# Reshaping an Antibody Interface on a Phage Tail Tube Protein

The target was a phage tail tube protein, shown here with the starting antibody Fv.

Target sequence: MAIDHNGTPLINGILHSWASIQVAIQGVPLTGITSIEYEDKQEISNKYGAGRYPVGRGVGRITPTAKLTLYLDEVNLLQAKSKTGRLQDLGMFDVLVGYLHPTTGLITYDKVRNCHFSDNARKVKEGDTDIQVELELIPSHIEWGIKA

Starting heavy and light variable domains: VH: QVQLQQSDAELVKPGASVKISCKASGYRFTRYMLHWAKQKPEQGLEWIGYINPEEGHSKYNEKFKGKATLTADKSSSTAYMQLNSLTSEDSAVYFCKRFWTGHWGQGTTLTVSS VL: DIQMTQSPASLSVSVGETVTITCRASENIEGFLAWYQQKQGKSPQLLVYAGSNLADGVPSRFSGSGSGTQYSLKINSLQSEDFGSYYCQHEFLGYLTFGGGTRLEIK

Backbone model:
Amino acid sequence: MAIDHNGTPLINGILHSWASIQVAIQGVPLTGITSIEYEDKQEISNKYGAGRYPVGRGVGRITPTAKLTLYLDEVNLLQAKSKTGRLQDLGMFDVLVGYLHPTTGLITYDKVRNCHFSDNARKVKEGDTDIQVELELIPSHIEWGIKA
Amino acid sequence: QVQLQQSDAELVKPGASVKISCKASGYRFTRYMLHWAKQKPEQGLEWIGYINPEEGHSKYNEKFKGKATLTADKSSSTAYMQLNSLTSEDSAVYFCKRFWTGHWGQGTTLTVSS
Amino acid sequence: DIQMTQSPASLSVSVGETVTITCRASENIEGFLAWYQQKQGKSPQLLVYAGSNLADGVPSRFSGSGSGTQYSLKINSLQSEDFGSYYCQHEFLGYLTFGGGTRLEIK
Repeated sequence: MAIDHNGTPLINGILHSWASIQVAIQGVPLTGITSIEYEDKQEISNKYGAGRYPVGRGVGRITPTAKLTLYLDEVNLLQAKSKTGRLQDLGMFDVLVGYLHPTTGLITYDKVRNCHFSDNARKVKEGDTDIQVELELIPSHIEWGIKA
Repeated sequence: QVQLQQSDAELVKPGASVKISCKASGYRFTRYMLHWAKQKPEQGLEWIGYINPEEGHSKYNEKFKGKATLTADKSSSTAYMQLNSLTSEDSAVYFCKRFWTGHWGQGTTLTVSS
Repeated sequence: DIQMTQSPASLSVSVGETVTITCRASENIEGFLAWYQQKQGKSPQLLVYAGSNLADGVPSRFSGSGSGTQYSLKINSLQSEDFGSYYCQHEFLGYLTFGGGTRLEIK
């Protein structure tokens, strides 16, 4: 997972201040999050016949991805909500990302729909008392820019 | 168990300053913003501002800019609100509240009288 | 800034009745809304968080509902201990806004 040179988290490939962004899972804001990444990609290709120009266009599937980095104690709080202690057993949930436009003051939301935790790996880094854990999510789709 | 313990009631003279404390326990103090709110007798709740204890950043309701100053001490897990140039309009109960859930201090009654 | 309009300002009702209190937000708040009960001389006590989730230990006669800009707290079969003041609260990115409150008096 990429964090820029200054430690600012990347969101959708664009740098954002944490003062302008709130992330919530199951309707509850996360305070122990250090990064979130989410994107979707759609394969679009030209279809050709015998000539050198396309005769049509093929539209492929949309592939959404998402990843969270959390402090370990935030992970422990989430695990405690699971009856089995496993993140994967929390079931499906939405991730709501709210952000404030710095010029207009408009608050908009992206919603990463129908997420499931897919792994439970630990990557322990050298550091202080706040160990960070990268976790992959499997979303169904992303709702971009939901407004009032 | 999350606890927010506020300092005792204060009786002060007009024009003075007062510093109200909110000592946190049972959670990581620097992970959560701490809000302050004002409630005059038989009136509603009014947001004063918040402090981010990790970096010391604060934000204020415009009404309270110049009136309130919010600080935090990481080593003692204590947030403070200083109120300046007190008048009778500042007589109220003041609460600290942790982001996000319903974790409130017990309130500190401030009485400003000559 | 988000503004919360809470109604009614007061109610006088009998034990056993059903009451609905509403909050309207000036813009979509995506369920970042809580309901509190406050007894005189006490700090507010959480009833409902995230629009509709009942806080631990709160009786099931309380329920929250709503989405977008419109939210409601419903109290079925009022008990004598339910008198007091009720507030909705919105909280997002350090913004914290209270509704004006509803005073519930039991006849």

All structures and binding effects described here were computed, not measured, and would need laboratory confirmation. Binder residues carry the prefix H: or L: and are numbered sequentially along each chain.

## H:Trp100Phe/L:Gly31Leu/L:Asn53Asp

The variant H:Trp100Phe/L:Gly31Leu/L:Asn53Asp was predicted to improve binding by a large margin over the starting design. In CDR-H3, H:Trp100 had lain against target Pro29; H:Phe100 kept that contact and added Val28. L:Leu31 in CDR-L1 and L:Asp53 in CDR-L2 replaced residues without steady contacts, and made only slight ones with Gln26 and Gly27, and with Val28. The binder also shifted, and L:Glu30 gained a hydrogen bond to Tyr109. The smaller aromatic ring may have fitted better beside Pro29, but the three effects cannot be separated. All three replacements entered the parent sequence.

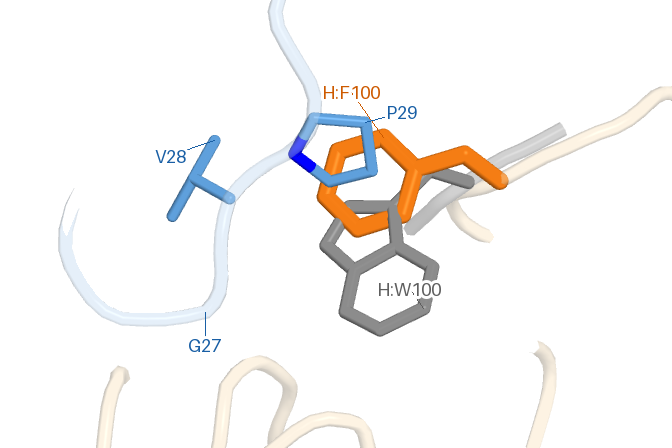
Close-up of H:Trp100Phe near target Gly27, Val28 and Pro29, with the old side chain gray, the new one orange and target residues blue. Here and below, any dashes link polar atoms that lie close in one sampled model; only those that persist from model to model count as bonds in the text.

## H:Asn52Ile/L:Ala50Gly/L:Gly94Lys

With H:Asn52Ile/L:Ala50Gly/L:Gly94Lys, binding was predicted to be strongly impaired, so the parent sequence stood. H:Asn52, in CDR-H2, had only grazed target Ser17 and Trp18, whereas H:Ile52 lay against His16. In CDR-L2, L:Ala50 gave up most of its contact with Gly27 on becoming glycine. L:Lys94, in CDR-L3, traded a slight touch on Gln22 for one on Trp18. One possible reason is the cost of placing lysine's charge where it gained no charged partner.

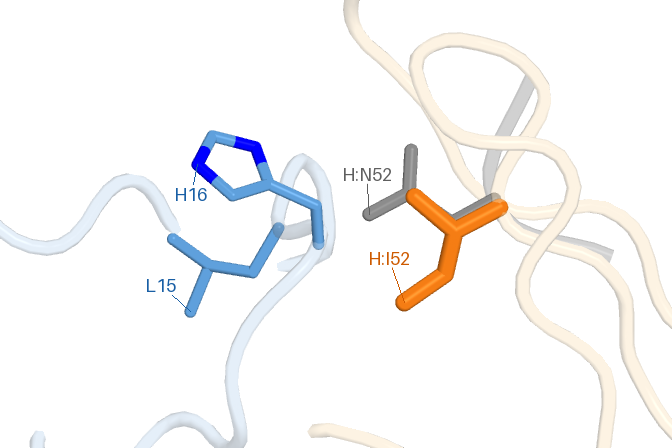
Close-up of H:Asn52Ile with target Leu15 and His16, the old binder laid onto the new pose.

## H:Arg28Pro/L:Leu31Ile/L:Leu93Glu

The next variant, H:Arg28Pro/L:Leu31Ile/L:Leu93Glu, was also predicted to impair binding greatly, and the parent sequence was kept. H:Arg28 in CDR-H1 had formed a salt bridge with target Asp130, which proline cannot make. L:Leu31 had made only light contact with Gln26 and Gly27. L:Leu93 in CDR-L3 had been buried among Ile21, Gln22, Gly98, Tyr99, Leu100 and Ile107, with its backbone hydrogen-bonded to Gln22. The model gave no reliable placement for the variant, but a charged glutamate probably suited that largely nonpolar pocket poorly.

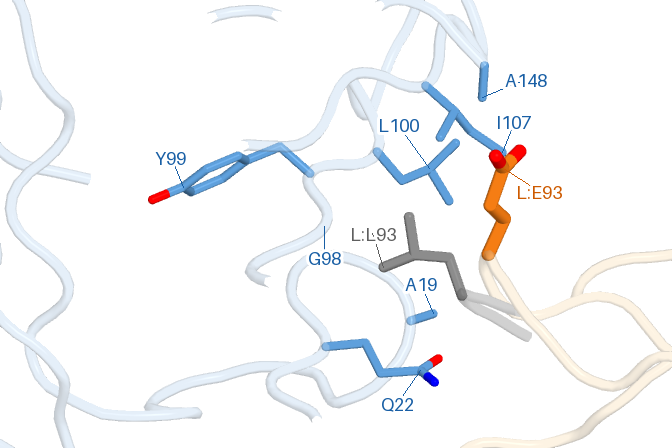
Close-up of L:Leu93Glu, laid onto the earlier pose, with target Ala19, Gln22, Gly98, Tyr99, Leu100, Ile107 and Ala148.

## H:Asn52Met/L:Glu91Arg

H:Asn52Met/L:Glu91Arg was predicted to impair binding severely, leaving the parent sequence unchanged. Both original residues had touched the target only lightly: H:Asn52 at Ser17 and Trp18, and L:Glu91, in CDR-L3, at Gln22. No dependable pose emerged for the methionine and arginine, and the parent's slight contacts do not explain so large a loss.

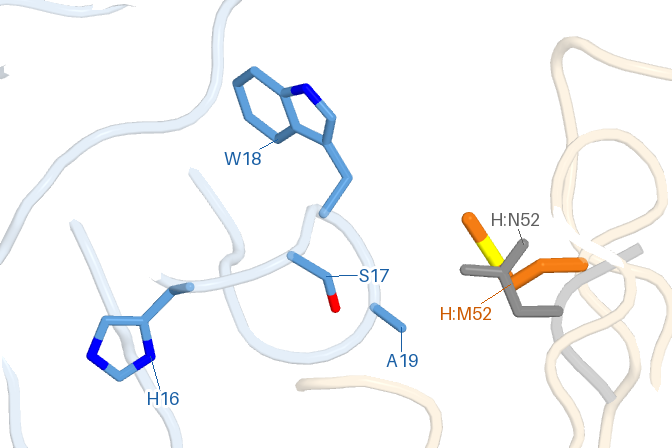
Close-up of H:Asn52Met with target His16, Ser17, Trp18 and Ala19.

## H:Glu55Thr/L:Asn28Leu/L:Phe32Leu

A large predicted loss of binding followed H:Glu55Thr/L:Asn28Leu/L:Phe32Leu, and none of the three was carried forward. H:Thr55 in CDR-H2 lost the contact H:Glu55 had made with target Ser17. In CDR-L1, L:Leu28 gained contacts with Tyr109 and Ala148 and a hydrogen bond from its backbone to Tyr109, while L:Leu32 kept Gly27, exchanged Ala24 and Leu96 for Pro29, and lost the aromatic ring. The pose moved, and L:Glu30 lost its hydrogen bond to Tyr109. This mixture of gains and losses does not clearly account for the result.

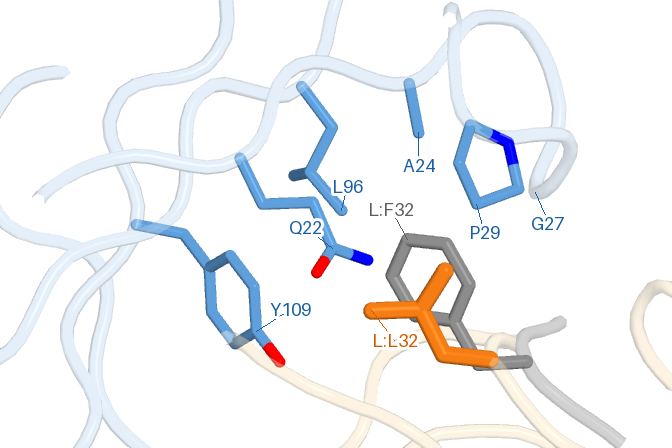
Close-up of L:Phe32Leu with target Gln22, Ala24, Gly27, Pro29, Leu96 and Tyr109.

## H:Arg28Lys/L:Glu30Asp/L:Leu31Lys

For H:Arg28Lys/L:Glu30Asp/L:Leu31Lys, the prediction was again strongly impaired binding, and the parent sequence remained. The first two replacements preserved charge; the third introduced it. In the parent, H:Arg28 paired with target Asp130, while L:Glu30 paired with Lys111, hydrogen-bonded to Tyr109 and lay against Leu96. L:Leu31 sat lightly on Gln26 and Gly27. The new contacts could not be read with any certainty, though aspartate's shorter side chain may have reached Lys111 less well than glutamate's.

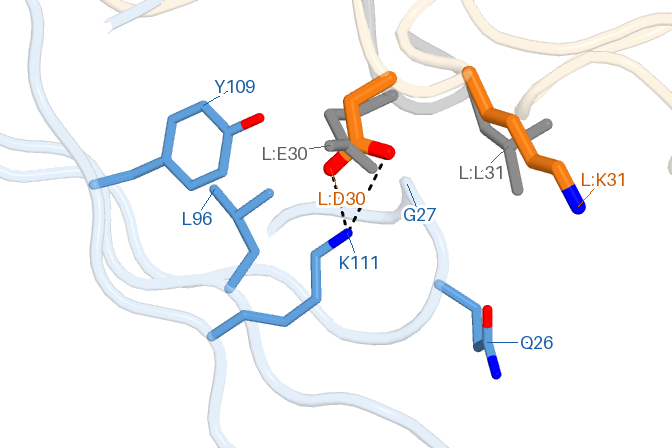
Close-up of L:Glu30Asp and L:Leu31Lys with target Gln26, Gly27, Leu96, Tyr109 and Lys111.

## L:Glu30Arg/L:Phe32Gln/L:Leu93His

L:Glu30Arg/L:Phe32Gln/L:Leu93His was predicted to impair binding to a large degree, and was not adopted. It altered three light-chain contact residues at once: L:Glu30 beside target Lys111, L:Phe32 against Ala24, Gly27 and Leu96, and L:Leu93 in its pocket around Leu100 and Ile107. The modelled complex was too uncertain to show what replaced those contacts. Arginine in place of glutamate would be expected to repel Lys111 rather than pair with it, but the other two replacements may have contributed as much.

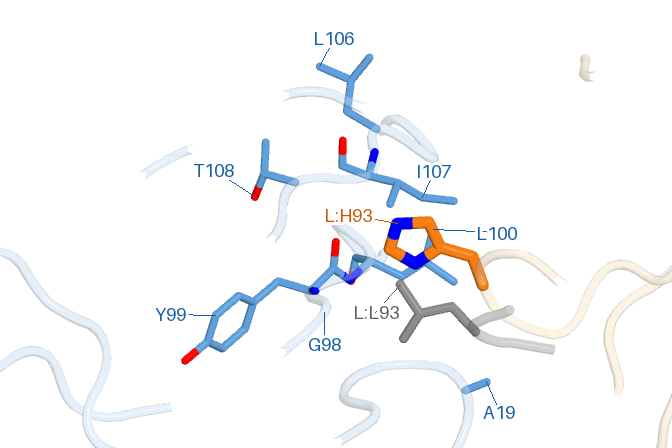
Close-up of L:Leu93His, laid onto the earlier pose, with target Ala19, Gly98, Tyr99, Leu100, Leu106, Ile107 and Thr108.

## H:Asn52Ile/L:Ala50Gly

H:Asn52Ile/L:Ala50Gly was predicted to leave binding about the same, so the parent sequence was retained. H:Ile52 now lay against target Ala19, and L:Gly50 touched Gln26, Gly27 and Val28 only lightly, while L:Leu31 gained contact with Gln26. Small gains may have offset small losses. The comparison is instructive: these same two replacements together with L:Gly94Lys had been predicted to be far worse, which points to the lysine as the damaging element in that trio.

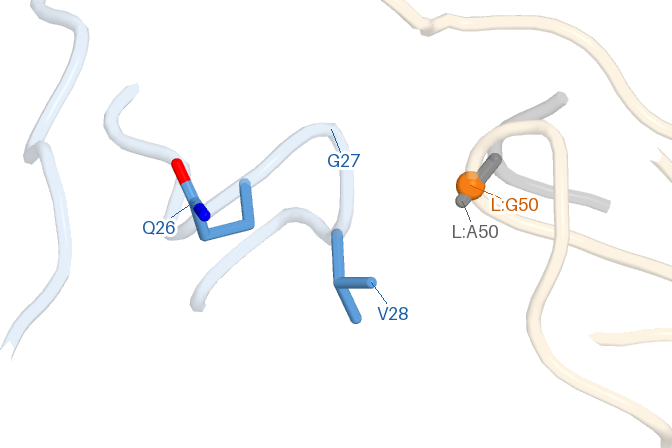
Close-up of L:Ala50Gly with target Gln26, Gly27 and Val28.

## L:Leu31Glu/L:Phe92Tyr/L:Leu93Val

Binding was predicted to be greatly impaired by L:Leu31Glu/L:Phe92Tyr/L:Leu93Val, and the parent sequence held. L:Phe92 in CDR-L3 had rested on target Gln22, Leu96, Gly98 and Ile107, next to the pocket filled by L:Leu93; L:Leu31 was more peripheral. Tyrosine kept the aromatic ring but added a hydroxyl, and valine stayed nonpolar but was smaller. No trustworthy pose was available. The smaller valine may have left part of the pocket unfilled, though its share of the loss is unknown.

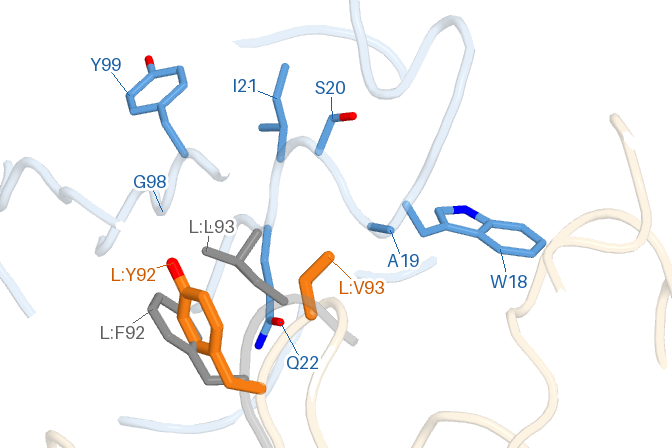
Close-up of L:Leu93Val and L:Phe92Tyr, laid onto the earlier pose, with target Trp18, Ala19, Ser20, Ile21, Gln22, Gly98 and Tyr99.

## H:Tyr50Gly/H:Phe99Tyr/L:Phe92Gln

H:Tyr50Gly/H:Phe99Tyr/L:Phe92Gln was predicted to impair binding plainly, and the parent sequence stayed in place. H:Tyr50 in CDR-H2 had covered target Ala19; glycine made no steady contact. H:Tyr99 in CDR-H3 kept Pro29 and Thr31 and gained a hydrogen bond to Gln22. L:Gln92, by contrast, kept only faint contact with Gln22 and Ile107, losing Leu96 and Gly98. The removal of two aromatic side chains probably outweighed the one new hydrogen bond.

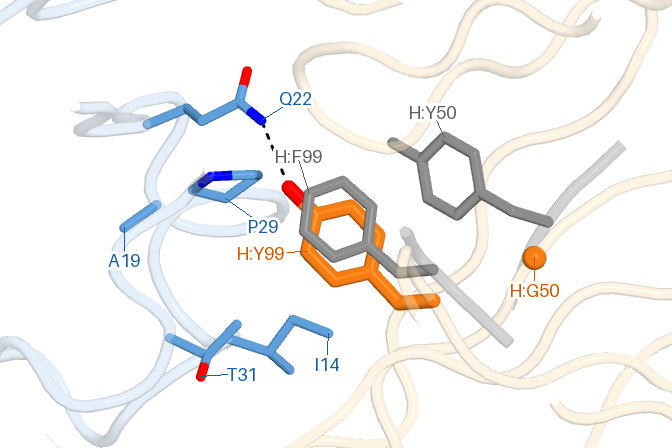
Close-up of H:Phe99Tyr and H:Tyr50Gly with target Ile14, Ala19, Gln22, Pro29 and Thr31.

## H:Phe99Met/L:Leu93His/L:Tyr95His

Next came H:Phe99Met/L:Leu93His/L:Tyr95His, predicted to impair binding by a wide margin and therefore not kept. H:Phe99 had contacted target Gln22, Pro29 and Thr31; L:Leu93 had occupied its pocket; and L:Tyr95, also in CDR-L3, had lain against Leu100. The variant's own contacts could not be modelled reliably. Two histidines brought more polar side chains to a region containing Leu100 and Ile107, a plausible source of the loss.

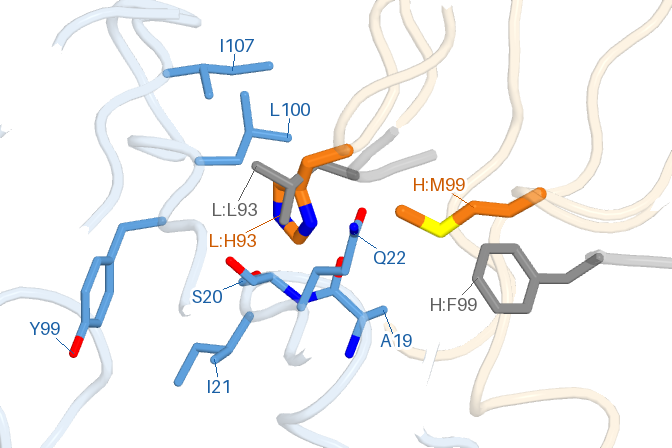
Close-up of L:Leu93His and H:Phe99Met with target Ala19, Ser20, Ile21, Gln22, Tyr99, Leu100 and Ile107.

## H:Tyr32Asn/H:Phe99Val/L:Leu31His

The variant H:Tyr32Asn/H:Phe99Val/L:Leu31His was predicted to impair binding heavily, and the parent sequence continued. H:Tyr32 in CDR-H1 had both contacted and hydrogen-bonded to target Thr31, near the place where H:Phe99 met Pro29 and Thr31. L:Leu31 had touched Gln26 and Gly27. Although the new arrangement was unresolved, asparagine and valine are smaller and lack aromatic rings, so they probably covered this area less fully.

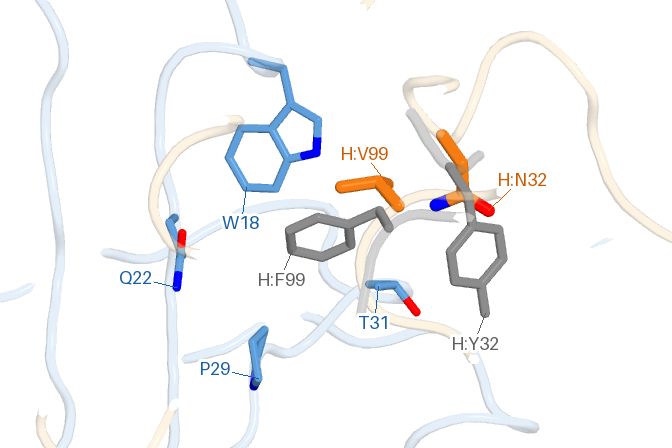
Close-up of H:Phe99Val and H:Tyr32Asn with target Trp18, Gln22, Pro29 and Thr31.

## H:Asn52Ile/H:His57Phe

H:Asn52Ile/H:His57Phe was predicted to improve binding plainly, and both replacements joined the parent sequence. H:His57, in CDR-H2, had made no steady contact; H:Phe57 lay against target Pro102, Thr103 and Gly105. H:Ile52 made only light contacts, including Ala19 and Leu100. The pose shifted, costing H:Arg28 its salt bridge with Asp130 and H:Tyr32 its hydrogen bond to Thr31. The new aromatic contact with Pro102 may have more than repaid those losses. H:Asn52Ile had been nearly neutral alongside L:Ala50Gly, which makes H:His57Phe the likelier contributor without proving it.

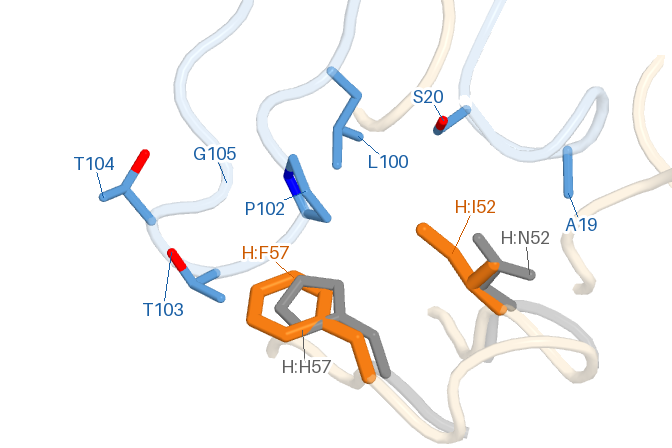
Close-up of H:His57Phe and H:Asn52Ile with target Ala19, Ser20, Leu100, Pro102, Thr103, Thr104 and Gly105, the old binder laid onto the new pose.

## L:Ala50Gly/L:Gly94Lys

L:Ala50Gly/L:Gly94Lys was predicted to impair binding strongly, so the newly updated parent sequence was kept. L:Gly50 again had weaker contact with target Gly27. L:Lys94 did lie against Leu100, but the pose shifted, and H:Phe57 lost Pro102 while H:Arg31 lost Trp18. Lysine's bulk and charge may have disturbed the surrounding fit, in keeping with the earlier trio that contained it.

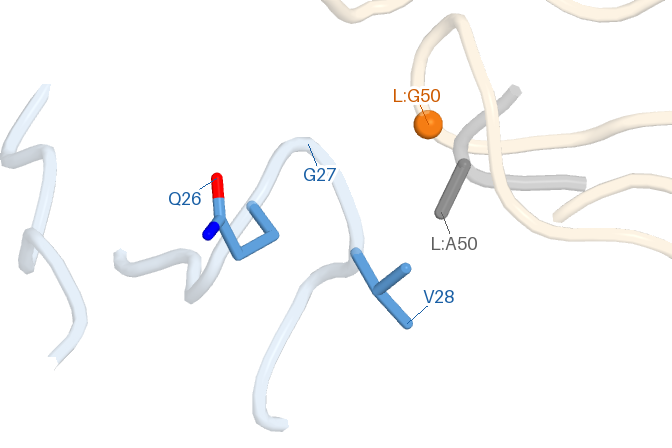
Close-up of L:Ala50Gly with target Gln26, Gly27 and Val28.

## H:Met33Leu/L:Ala50Gly/L:Tyr95Leu

H:Met33Leu/L:Ala50Gly/L:Tyr95Leu was predicted to improve binding plainly, and all three replacements were carried forward. H:Leu33 in CDR-H1 preserved the light contacts of methionine with target Ala19 and Leu100. L:Gly50 contacted the target less firmly than alanine had. L:Leu95 kept Ile107 but lost contact with Ala148, including the side chain's hydrogen bond to that residue's backbone. The visible contacts therefore do not explain the gain, nor do they show which replacement produced it.

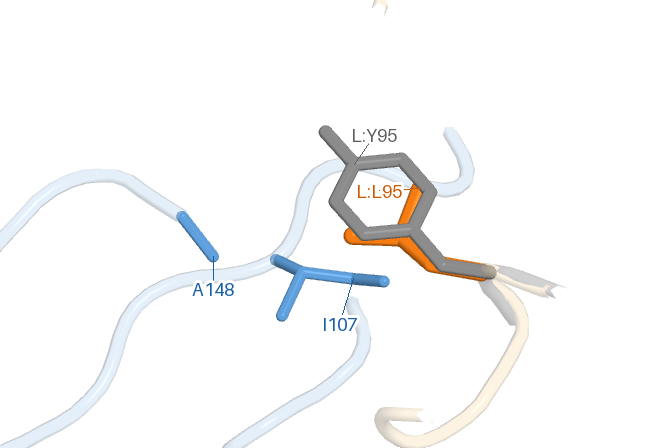
Close-up of L:Tyr95Leu with target Ile107 and Ala148.

## H:Arg31Lys/L:Phe32Val/L:Tyr49Gln

H:Arg31Lys/L:Phe32Val/L:Tyr49Gln was predicted to bind about as well as the parent sequence, which was left unchanged. H:Lys31 in CDR-H1 kept the backbone pairing with target Ala19, but lost Trp18, and its side chain hydrogen-bonded to the backbone of Thr31 instead of Ile33. L:Val32 retained only light contact with Gly27 and Leu96. L:Gln49, a framework residue, still covered Val28. New contacts elsewhere, including H:Phe100 with Thr31, may have balanced the losses.

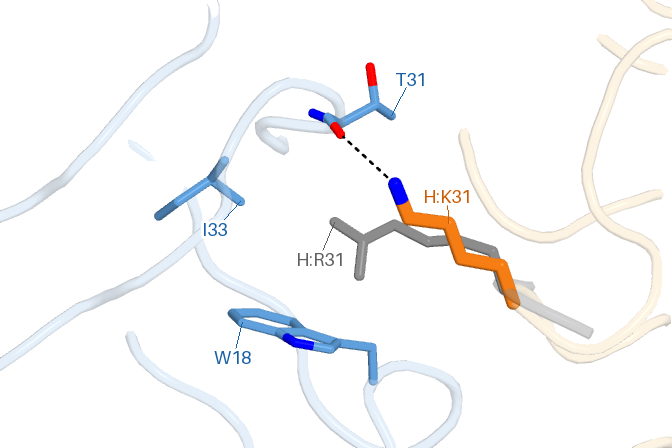
Close-up of H:Arg31Lys with target Trp18, Thr31 and Ile33.

## The best predicted design

The best design was the one that gained H:Met33Leu/L:Ala50Gly/L:Tyr95Leu. It also carried H:Asn52Ile, H:His57Phe, H:Trp100Phe, L:Gly31Leu and L:Asn53Asp, and was predicted to bind far better than the starting design.

Final heavy and light variable domains: VH: QVQLQQSDAELVKPGASVKISCKASGYRFTRYLLHWAKQKPEQGLEWIGYIIPEEGFSKYNEKFKGKATLTADKSSSTAYMQLNSLTSEDSAVYFCKRFFTGHWGQGTTLTVSS VL: DIQMTQSPASLSVSVGETVTITCRASENIELFLAWYQQKQGKSPQLLVYGGSDLADGVPSRFSGSGSGTQYSLKINSLQSEDFGSYYCQHEFLGLLTFGGGTRLEIK

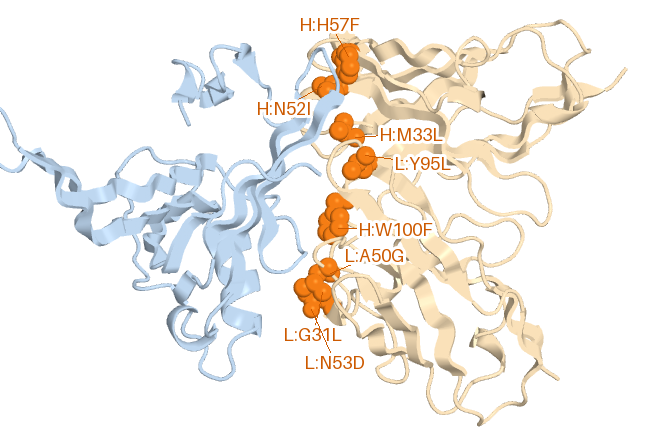
The whole final complex, with the target pale blue, the binder pale orange and the side chains that differ from the start shown as orange spheres.

## What this target wants from a binder

The predictions favor a nonpolar center framed by a few well-placed charges. L:Leu93 fills the pocket around target Ile21, Leu100 and Ile107; glutamate, histidine and valine there all appeared in strongly impaired variants, though never alone. Beside it, L:Phe92 favors an aromatic, nonpolar side chain, with the same caution. H:Phe99 and H:Phe100 cover Gln22 and Pro29, and H:Phe57 extends the contact to Pro102.

At the edge, L:Glu30 suits Lys111, and neither a shorter acid nor a reversed charge appeared in a successful variant. L:Asp53 forms a salt bridge with Lys81 in the final model. The clearest thing to avoid is lysine at L:94, since removing it from one losing trio restored near-neutral predicted binding.

Other positions look more forgiving. H:52 accepts isoleucine, L:50 accepts glycine, and L:95 accepts leucine. Lysine at H:31, valine at L:32 and glutamine at L:49 were tolerated together, although opposing effects could be hidden there, and leucine and glutamine at L:32 occurred in losing groups. The salt bridge of H:Arg28 seems dispensable, since it was lost in a variant predicted to be better.